# Designing against alkaline shock protein 23: a helix and a strand on one face

## The target and its site

The target is alkaline shock protein 23 from the Terrabacteria group; the sequence modelled may be one domain of it. The binder is an 89-residue minibinder. Structures and outcomes here are computed, not measured: every effect reported rests on an interface score from a structure prediction model.

Target sequence: MTINQKTPYGGIAISMEAIASVAGGAASECYGVVGLASKNSLRENINELLKKEDYIKGVYASESKKTGYEVDVYIIVAYGVKITEVVSEVQKKVKYVLEKTFQIPFNAVNVYVQDVKDTL

Starting binder sequence: MKVRKEFEVDKLSDSKEPKKLMKKLEKAAKKVKKKYKGKDKDLELTVVVKVSDPKFLEIIKNLAQDFLEFAGKLLPGKKIEVVLGLVAD

Backbone model:
């Protein structure tokens, strides 16, 4: 599965694996994020989503209708952080890095806290 | 007719490495033109570039745009696609 960009001279197709890897790297660099989590045990979410693929542990990319592309990121945060601030920063960082790297819009970057770990 | 060429990129740390890759891609497109000259008006060329490090993707995306311009002028009216991916481990 790929994201396709048209140019006057031809097309560029970007693998969902490449997108997920870049997003996961960006999320992992954020303060308060200690790791990414698989959602393989979240079977009910699969029934609501037709085409999401797990290319990187904890990062899932999909094509959203005609408005752009969606990326879901499942993070593990350090105990004692302000979760809302961490989520906001991850969302901003992932969106920025994806758009800079691939030069295409990512309209939805969704961040979910899967776990909290005591790093003390 | 569908032609697929695959390339793996392990290094882009030297400022000369993107130029070396571009020359490899150009050479591949020239070989396709020479081999299929006059044989098929419906030629479709797909070039796959897989990188070992996601950090190379920005550079390779820019190179893919330059390559499409070169190949589009070399093979006018033909369908040309570049696929960007990761080397699987």
């Amino acid at each position: 599965m790929t994201i396709n960009q048209k140019t006057p001279y031809g097309g560029i197709a970007i693998s969902m694996e490449a997108i997920a890897s870049v997003a996961g790297g960006a999320a992992s660099e954020c303060y308060g994020v200690v790791g990414l989590a698989s959602k393989n045990s979240l079977r009910e979410n699969i029934n609501e989503l037709l085409k999401k693929e797990d290319y990187i542990k904890g990062v899932y990319a999909s094509e959203s209708k005609k408005t752009g592309y969606e990326v879901d990121v499942y993070i593990i945060v350090a105990y004692g952080v302000k979760i809302t601030e961490v989520v906001s920063e991850v969302q901003k960082k992932v969106k920025y890095v994806l758009e800079k790297t691939f030069q295409i819009p990512f309209n939805a970057v969704n961040v979910y806290v899967q776990d909290v770990k005591d790093t003390l | 007719m569908k032609v697929r060429k695959e390339f793996e990129v392990d290094k882009l740390s030297d400022s000369k490495e993107p130029k070396k890759l571009m020359k490899k891609l150009e050479k591949a497109a020239k070989k396709v033109k020479k081999k299929y000259k006059g044989k098929d008006k419906d030629l479709e060329l797909t070039v796959v570039v897989k990188v070992s490090d996601p950090k190379f993707l920005e550079i390779i995306k820019n190179l893919a745009q330059d390559f499409l311009e070169f190949a589009g002028k070399l093979l006018p009216g033909k369908k040309i696609e570049v696929v960007l991916g990761l080397v699987a481990d």

The target's site has three parts. An N-terminal stretch, with Q5, Y9 and the strand G10 to S15, runs through the middle. The helix carrying E17, A18 and S21 lies on one side, and K100, T101, F102 and Q103 form a patch near the C-terminal end.

The starting binder meets this site with two elements. Its helix 2 lays L57 on the target's A18 and F102, E58 by K100, K61 by Q5 and F102, and L68 on G10, G11 and I12. Its strand 3 pairs with the target strand through the backbones of I80, V82 and L84, while L86 reaches E17 and A18.

## Helix 2 over F102 and its neighbours

The first round is K61H. In the starting design, binder K61 sits mid-helix, hydrogen-bonding to the target's Q5 and, through its side chain, to the backbone of F102, while its chain lies against I12 and I14. K61H likely makes the binder a tighter one than the best design so far, by a plain predicted margin. H61 keeps both hydrogen bonds and trades the I14 contact for packing on Q5, F102 and Q103; elsewhere, L68 loses its touch on G11. A plausible reason is that histidine's aromatic ring suits the F102 surface while still offering polar atoms. H61 is carried forward.

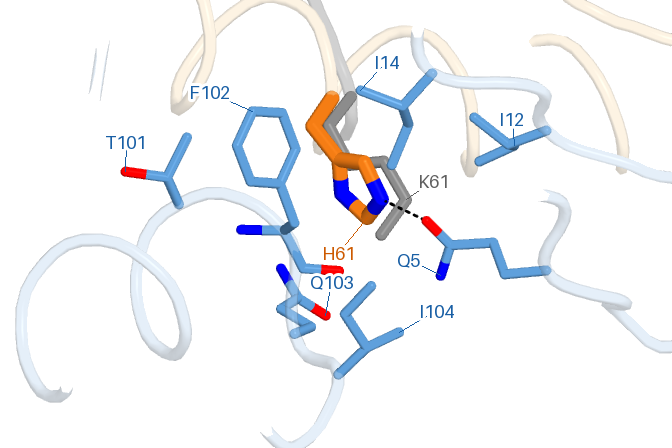
Close-up of K61H, with the old side chain in gray, the new one in orange and target residues including Q5, F102 and Q103 in blue. In every panel, a dashed line is a polar contact in that particular model; only those that persist from model to model count as bonds in the text.

Next comes L57N, one turn earlier on the same helix. Binder L57 rests on the target's A18 and F102, a greasy spot. The L57N variant is annotated, in prediction, as strongly affinity-lowering. N57 still meets F102 and picks up V22, but it lets go of A18. The likely problem is polarity: asparagine's amide gains little from hydrophobic neighbours. The best design so far keeps L57.

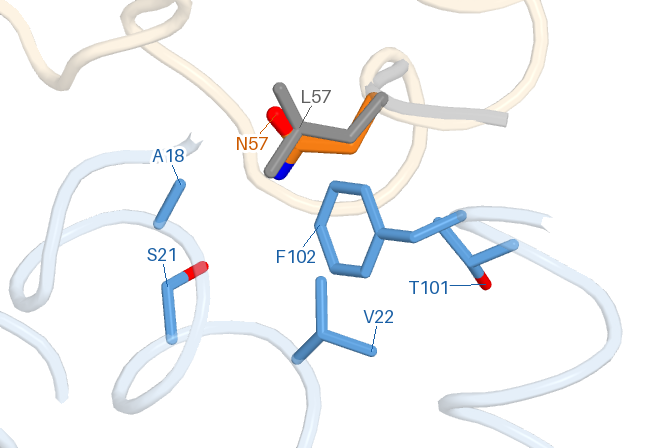
Close-up of L57N beside the target's A18, V22 and F102.

The next round pairs E58Y + E69W, two swaps from acid to aromatic. Binder E58 lies along the target's K100 and T101, and E69, further down the helix, lies against Y9. If the pair is introduced into the binder, binding to the target is predicted to weaken. Y58 still covers K100 and T101, and W69 still covers Y9, but the neighbouring K73 loses its own contact with Y9. One possible reason is the loss of negative charge beside the positively charged K100. The round can't say which swap does the harm, and neither is kept.

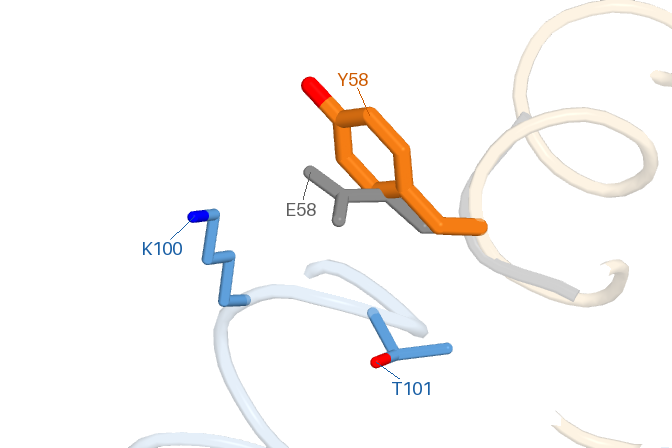
Close-up of E58Y beside the target's K100 and T101.

L57I + H61T then changes two neighbours at once. L57 covers A18 and F102, while H61 holds its hydrogen bonds to Q5 and the F102 backbone and packs on I12 and Q103 as well. The binder bearing L57I + H61T underperforms the best design so far by a wide predicted margin. I57 actually touches more of the target, adding V22 and T101. T61, though, keeps only F102 and loses both hydrogen bonds. Threonine's short side chain probably can't replace what histidine does here, although the pair leaves isoleucine's share open. The design stays as it was.

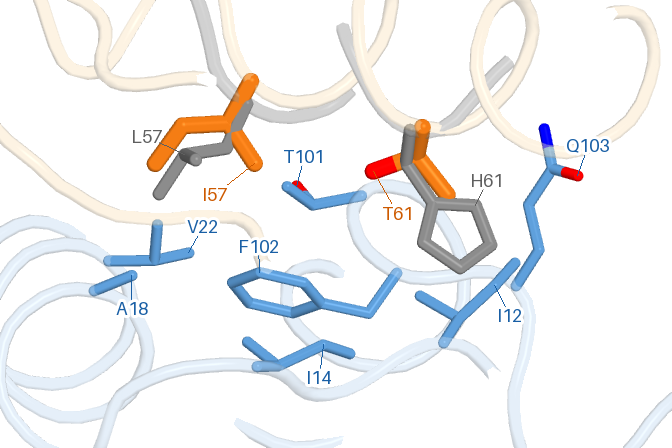
Close-up of H61T and L57I among target residues including A18, V22, F102 and Q103.

## Strand 3 and the glycine stretch

The work moves to strand 3 with I80N. Binder I80 pairs backbone to backbone with the target's G11, and its side chain has no listed contact of its own. Once I80N is introduced, the binder is predicted to become neither a tighter nor a weaker binder. N80 keeps the same backbone pairing. Around it, L68 gains Y9, V83 gains A13 and K73 loses Y9. Because the contact here belongs to the backbone, the choice of side chain probably matters little. With no gain to bank, I80 remains.

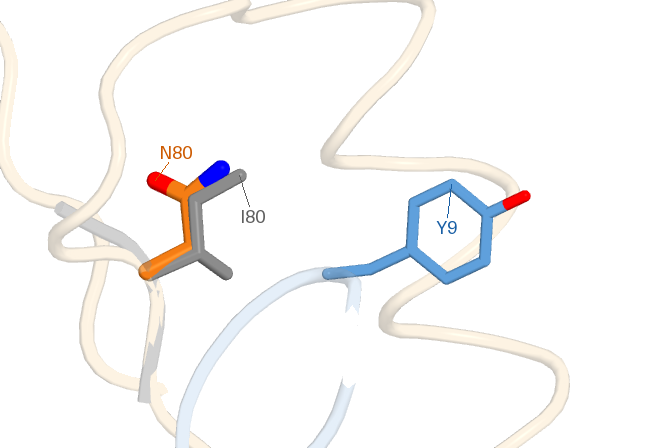
Close-up of I80N, with the target's Y9 drawn.

Back on helix 2, the next round is E58D + L68Y. E58 again lies by K100 and T101; L68 is near the lower end of the helix, pressed onto the target's G10 and I12. E58D + L68Y likely makes a much looser binder than the best design so far, in prediction. The model doesn't settle on a trustworthy arrangement for either new side chain, so there are no new contacts to read. Tyrosine is larger than leucine and carries a polar hydroxyl, which may not suit the surface around G10 and I12. The aspartate changes too, so the blame stays shared, and both swaps are dropped.

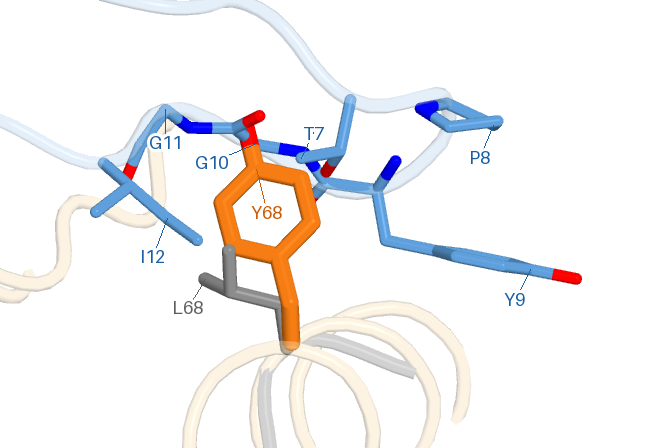
Close-up of L68Y, laid onto the earlier design's pose, near the target's Y9, G10, G11 and I12.

E58Q + L68Y keeps the tyrosine and changes its partner. The starting contacts are the same: E58 on K100 and T101, L68 on G10 and I12. This variant is annotated, in prediction, as strongly affinity-lowering. Again neither new residue has a reliable placement. Tyrosine's size is a fair suspect, since it is common to both rounds, but E58 is altered in both as well, so L68Y is never isolated. E58 and L68 stay.

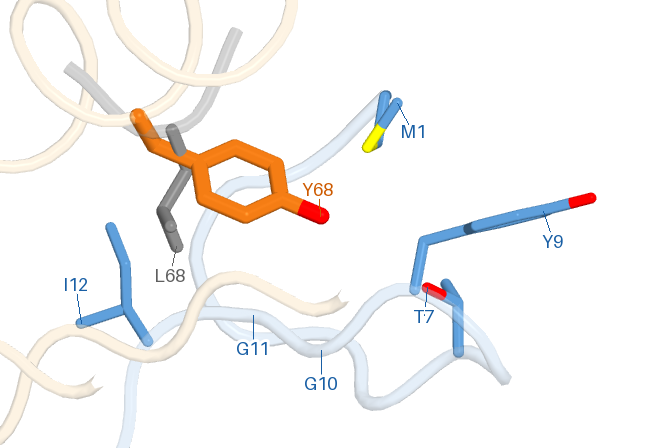
Close-up of L68Y near the target's Y9, G10, G11 and I12.

V83L returns to strand 3. Binder V83 only grazes the target's A13. If V83L is introduced into the binder, binding to the target is predicted to stay about the same. L83 makes a fuller contact with A13, yet that brings no visible benefit. Leucine adds only a little greasy surface against a small alanine, which may be why. The best design so far keeps V83.

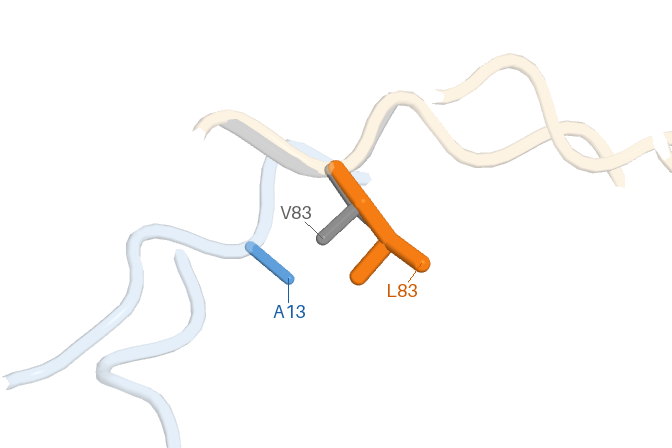
Close-up of V83L beside the target's A13.

## Where helix and strand share I12

L57A + L84M alters one residue on each element. L57 covers A18 and F102, while L84, mid-strand, packs on I12 and pairs through its backbone with A13 and S15. The binder bearing L57A + L84M underperforms the best design so far, in prediction. A57 has only faint contact with V22, T101 and F102. M84 keeps its pairing and I12 and adds I14; nearby, P54 gains V22, L68 gains G11 and L86 gains S21. Alanine is probably too small to fill leucine's place, a loss the other gains don't offset, though the round doesn't separate the two swaps. Neither is adopted.

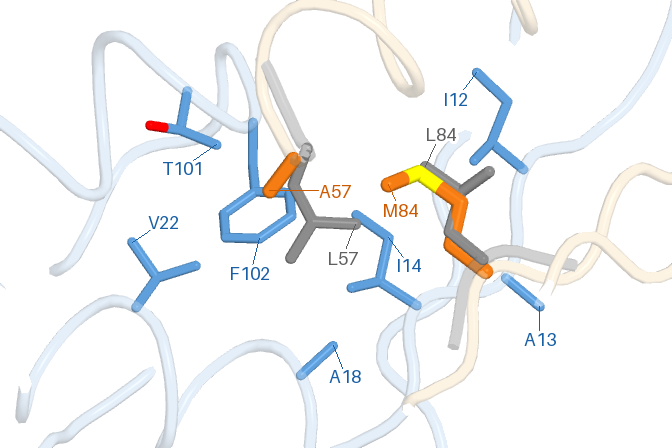
Close-up of L84M and L57A, with target residues including I12, I14, A18 and F102.

L68K + K73R works at the lower end of helix 2, where L68 meets G10 and I12 and K73 lies against Y9. Once this pair is introduced, the binder is predicted to become a much weaker one. Neither new side chain is placed with any confidence. K73R keeps its positive charge, while L68K puts a charge where a greasy side chain sat beside I12; that is the likelier fault, though the pair doesn't prove it. L68 and K73 both remain.

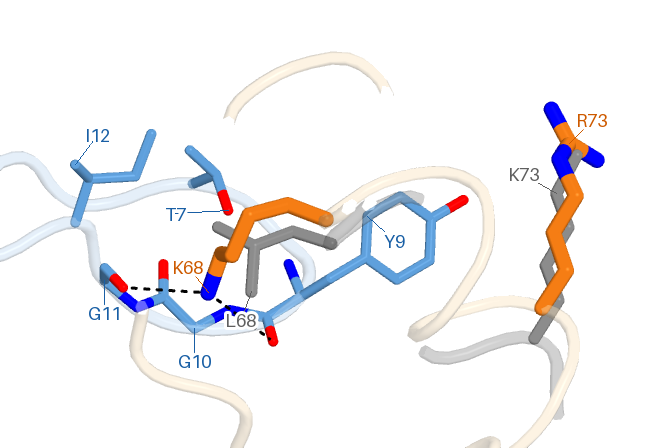
Close-up of L68K and K73R near the target's Y9, G10, G11 and I12.

L84F tests strand 3 by itself. L84 packs on I12 and pairs through its backbone with A13 and S15. L84F likely makes the binder much looser than the best design so far, in prediction. On paper F84 looks well connected: it keeps I12 and the pairing, adds I14, and gains a further hydrogen bond from its backbone to S15. V83 also picks up A13, but helix residue A64 loses I12. The contact list doesn't explain so large a drop; phenylalanine's bulk crowding the helix is one possibility. L84 stays.

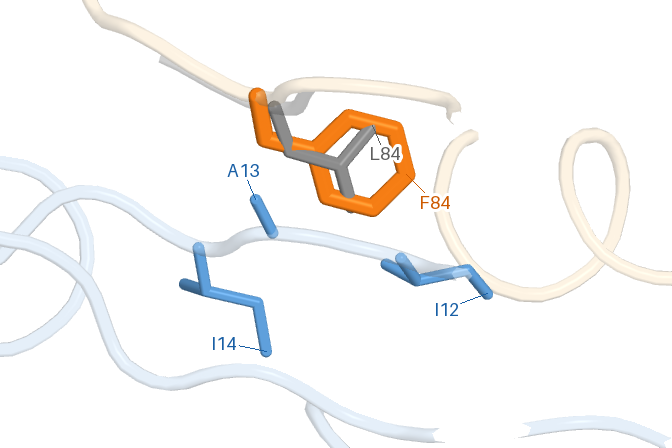
Close-up of L84F beside the target's I12, A13 and I14.

H61D + Q65M changes two polar positions on helix 2. H61 hydrogen-bonds to Q5 and the F102 backbone and packs on I12, F102 and Q103; Q65 hydrogen-bonds to Q103. The variant is annotated, in prediction, as strongly affinity-lowering. D61 touches only F102, M65 packs on Q103 without the hydrogen bond, and L68 gains G11. The lost hydrogen bonds are the likeliest cause, and they are lost at both positions, so neither swap can be singled out. The best design so far keeps H61 and Q65.

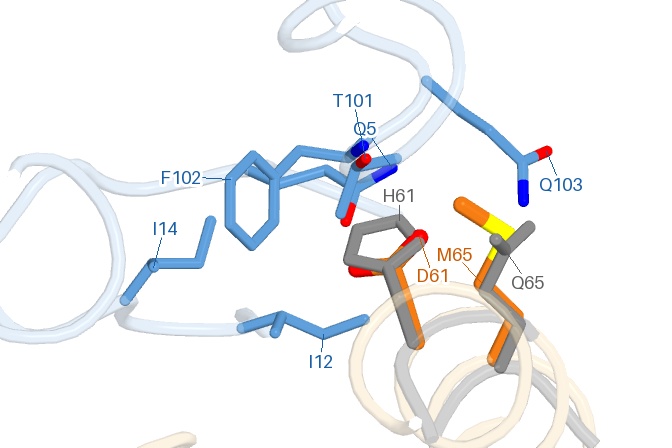
Close-up of H61D and Q65M, with the target's Q5, I12, F102 and Q103 among the residues drawn.

Q65E + V82I combines the helix position with a strand neighbour. Q65 holds its hydrogen bond to Q103, and V82 pairs through its backbone with G11 and A13. If the pair is introduced into the binder, binding to the target is predicted to weaken. E65 sits only loosely near I12 and Q103, its hydrogen bond gone. I82 keeps its pairing and adds I12, while L68 gains G11 and V83 gains A13. Losing the Q103 hydrogen bond is a reasonable explanation, but V82I isn't cleared by it. Both swaps are left out.

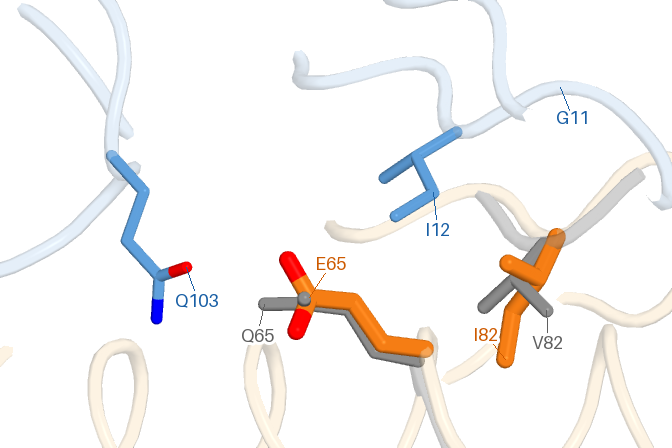
Close-up of V82I and Q65E near the target's G11, I12 and Q103.

## The end of strand 3 and the outer positions

L86M + A88P sits at the binder's C-terminal end. L86 closes strand 3 against the target's E17 and A18; A88, in the loop beyond, has no steady contact with the target. The binder bearing L86M + A88P outperforms the best design so far, in prediction, by a plain margin. M86 keeps E17 and A18 and adds S21, while P88 still touches nothing steadily. Elsewhere P54 gains V22, L68 gains G11, and the backbone of L84 adds a hydrogen bond to S15. Methionine's longer, flexible side chain may explain the extra reach, but proline's contribution can't be separated. Both swaps are carried forward, joining H61.

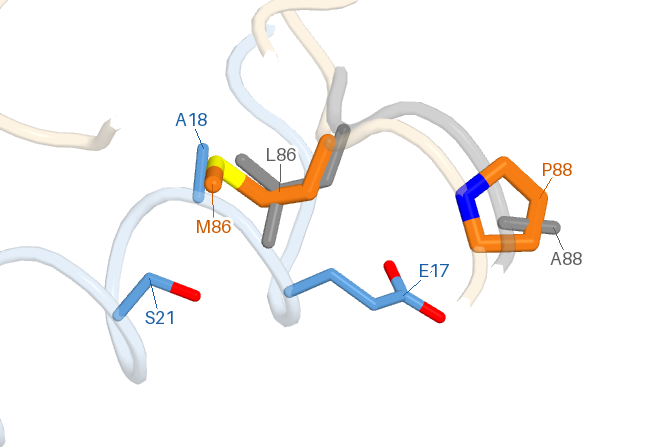
Close-up of L86M and A88P beside the target's E17, A18 and S21.

F56D + V87L changes two residues without steady target contacts: F56 on helix 2 and V87 in the C-terminal loop. Once both are introduced, the binder is predicted to become neither a tighter nor a weaker binder. D56 and L87 make no steady contact either. With nothing altered at the interface itself, a flat result is unsurprising. The design is unchanged.

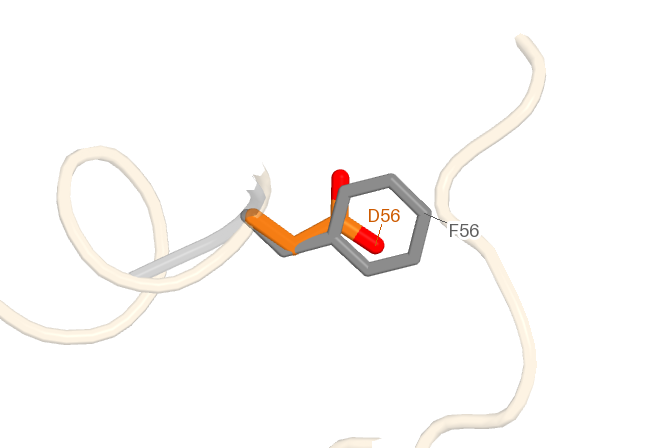
Close-up of F56D, with no target residue near enough to be drawn.

D42N + L57N brings asparagine back to position 57. D42 is a loop residue away from the target, while L57 now covers V22 as well as A18 and F102. D42N + L57N likely makes a looser binder than the best design so far, in prediction. N42 still touches nothing, and N57 keeps V22 and F102 but again gives up A18. Asparagine's polarity on a hydrophobic patch remains the simplest reading, with D42N a less likely contributor. L57 stays.

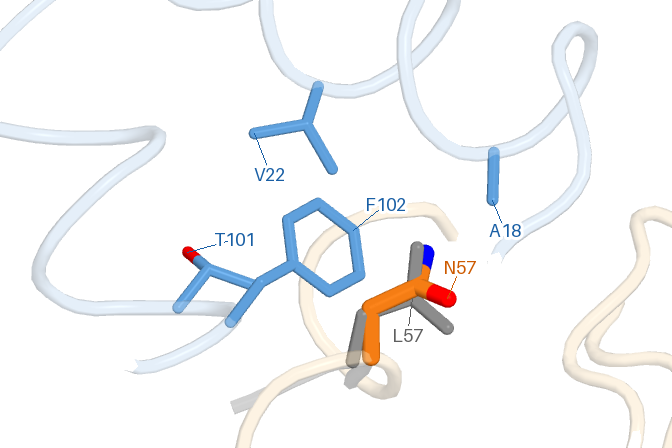
Close-up of L57N beside the target's A18, V22, T101 and F102.

V47I + V87L takes one residue from strand 2 and one from the C-terminal loop, neither in steady contact with the target. The variant is annotated, in prediction, as affinity-preserving. I47 and L87 make no steady contact, and both swaps exchange one greasy side chain for another, so little changes where the proteins meet. Neither is taken up.

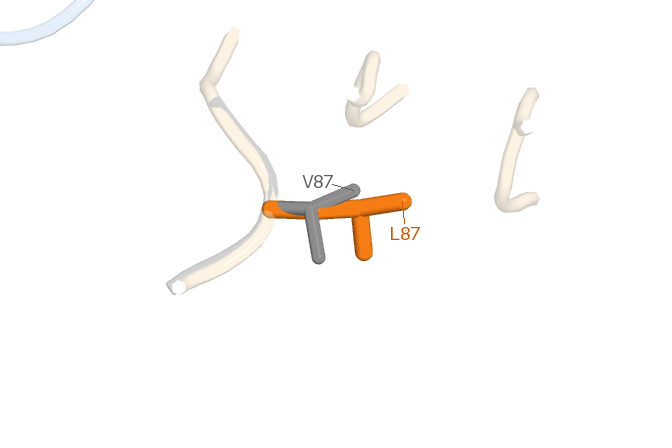
Close-up of V87L, with no target residue near enough to be drawn.

## The best design overall

The best design overall is the start with K61H, L86M and A88P, and it is predicted to bind far better than the start. Its modelled interface also shows a salt bridge from binder K55 to the target's E29.

Final binder sequence: MKVRKEFEVDKLSDSKEPKKLMKKLEKAAKKVKKKYKGKDKDLELTVVVKVSDPKFLEIIHNLAQDFLEFAGKLLPGKKIEVVLGMVPD

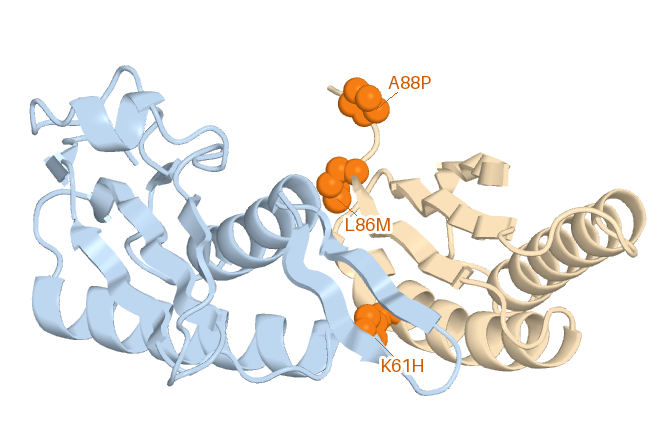
The whole final complex, with the target in pale blue, the binder in pale orange and the side chains that differ from the start as orange spheres.

## What this target wants from a binder

The predictions favor a greasy, well-filled helix face over A18, V22 and F102. Leucine at 57 is the safest choice: asparagine loses ground both alone and beside D42N, and isoleucine and alanine appear only in losing pairs. At 61, they favor a side chain that hydrogen-bonds to Q5 and the F102 backbone while packing on F102. Histidine beats lysine there in a clean comparison, while threonine and aspartate lose those hydrogen bonds in pairs that fare badly.

Glutamine at 65 is worth keeping for its hydrogen bond to Q103; methionine and glutamate both lose it, though never as lone swaps. Glutamate at 58, beside K100, also looks worth keeping, with the caution that tyrosine, aspartate and glutamine were each tried only alongside another change.

Over G10, G11 and I12, the predictions favor leucine at 68 and give reason to avoid tyrosine or lysine, again from paired swaps. Leucine at 84 is better supported, since phenylalanine fails there alone despite its added contacts. More contacts, then, don't guarantee a better prediction.

Strand 3 needs its backbone pairing with G11, A13 and S15. Side chains at 80 and 83 seem tolerant of the swaps tried, as do the non-contacting positions 47, 56 and 87. At the strand's end, methionine at 86 with proline at 88 is favored as a pair, and testing each alone would show which one matters.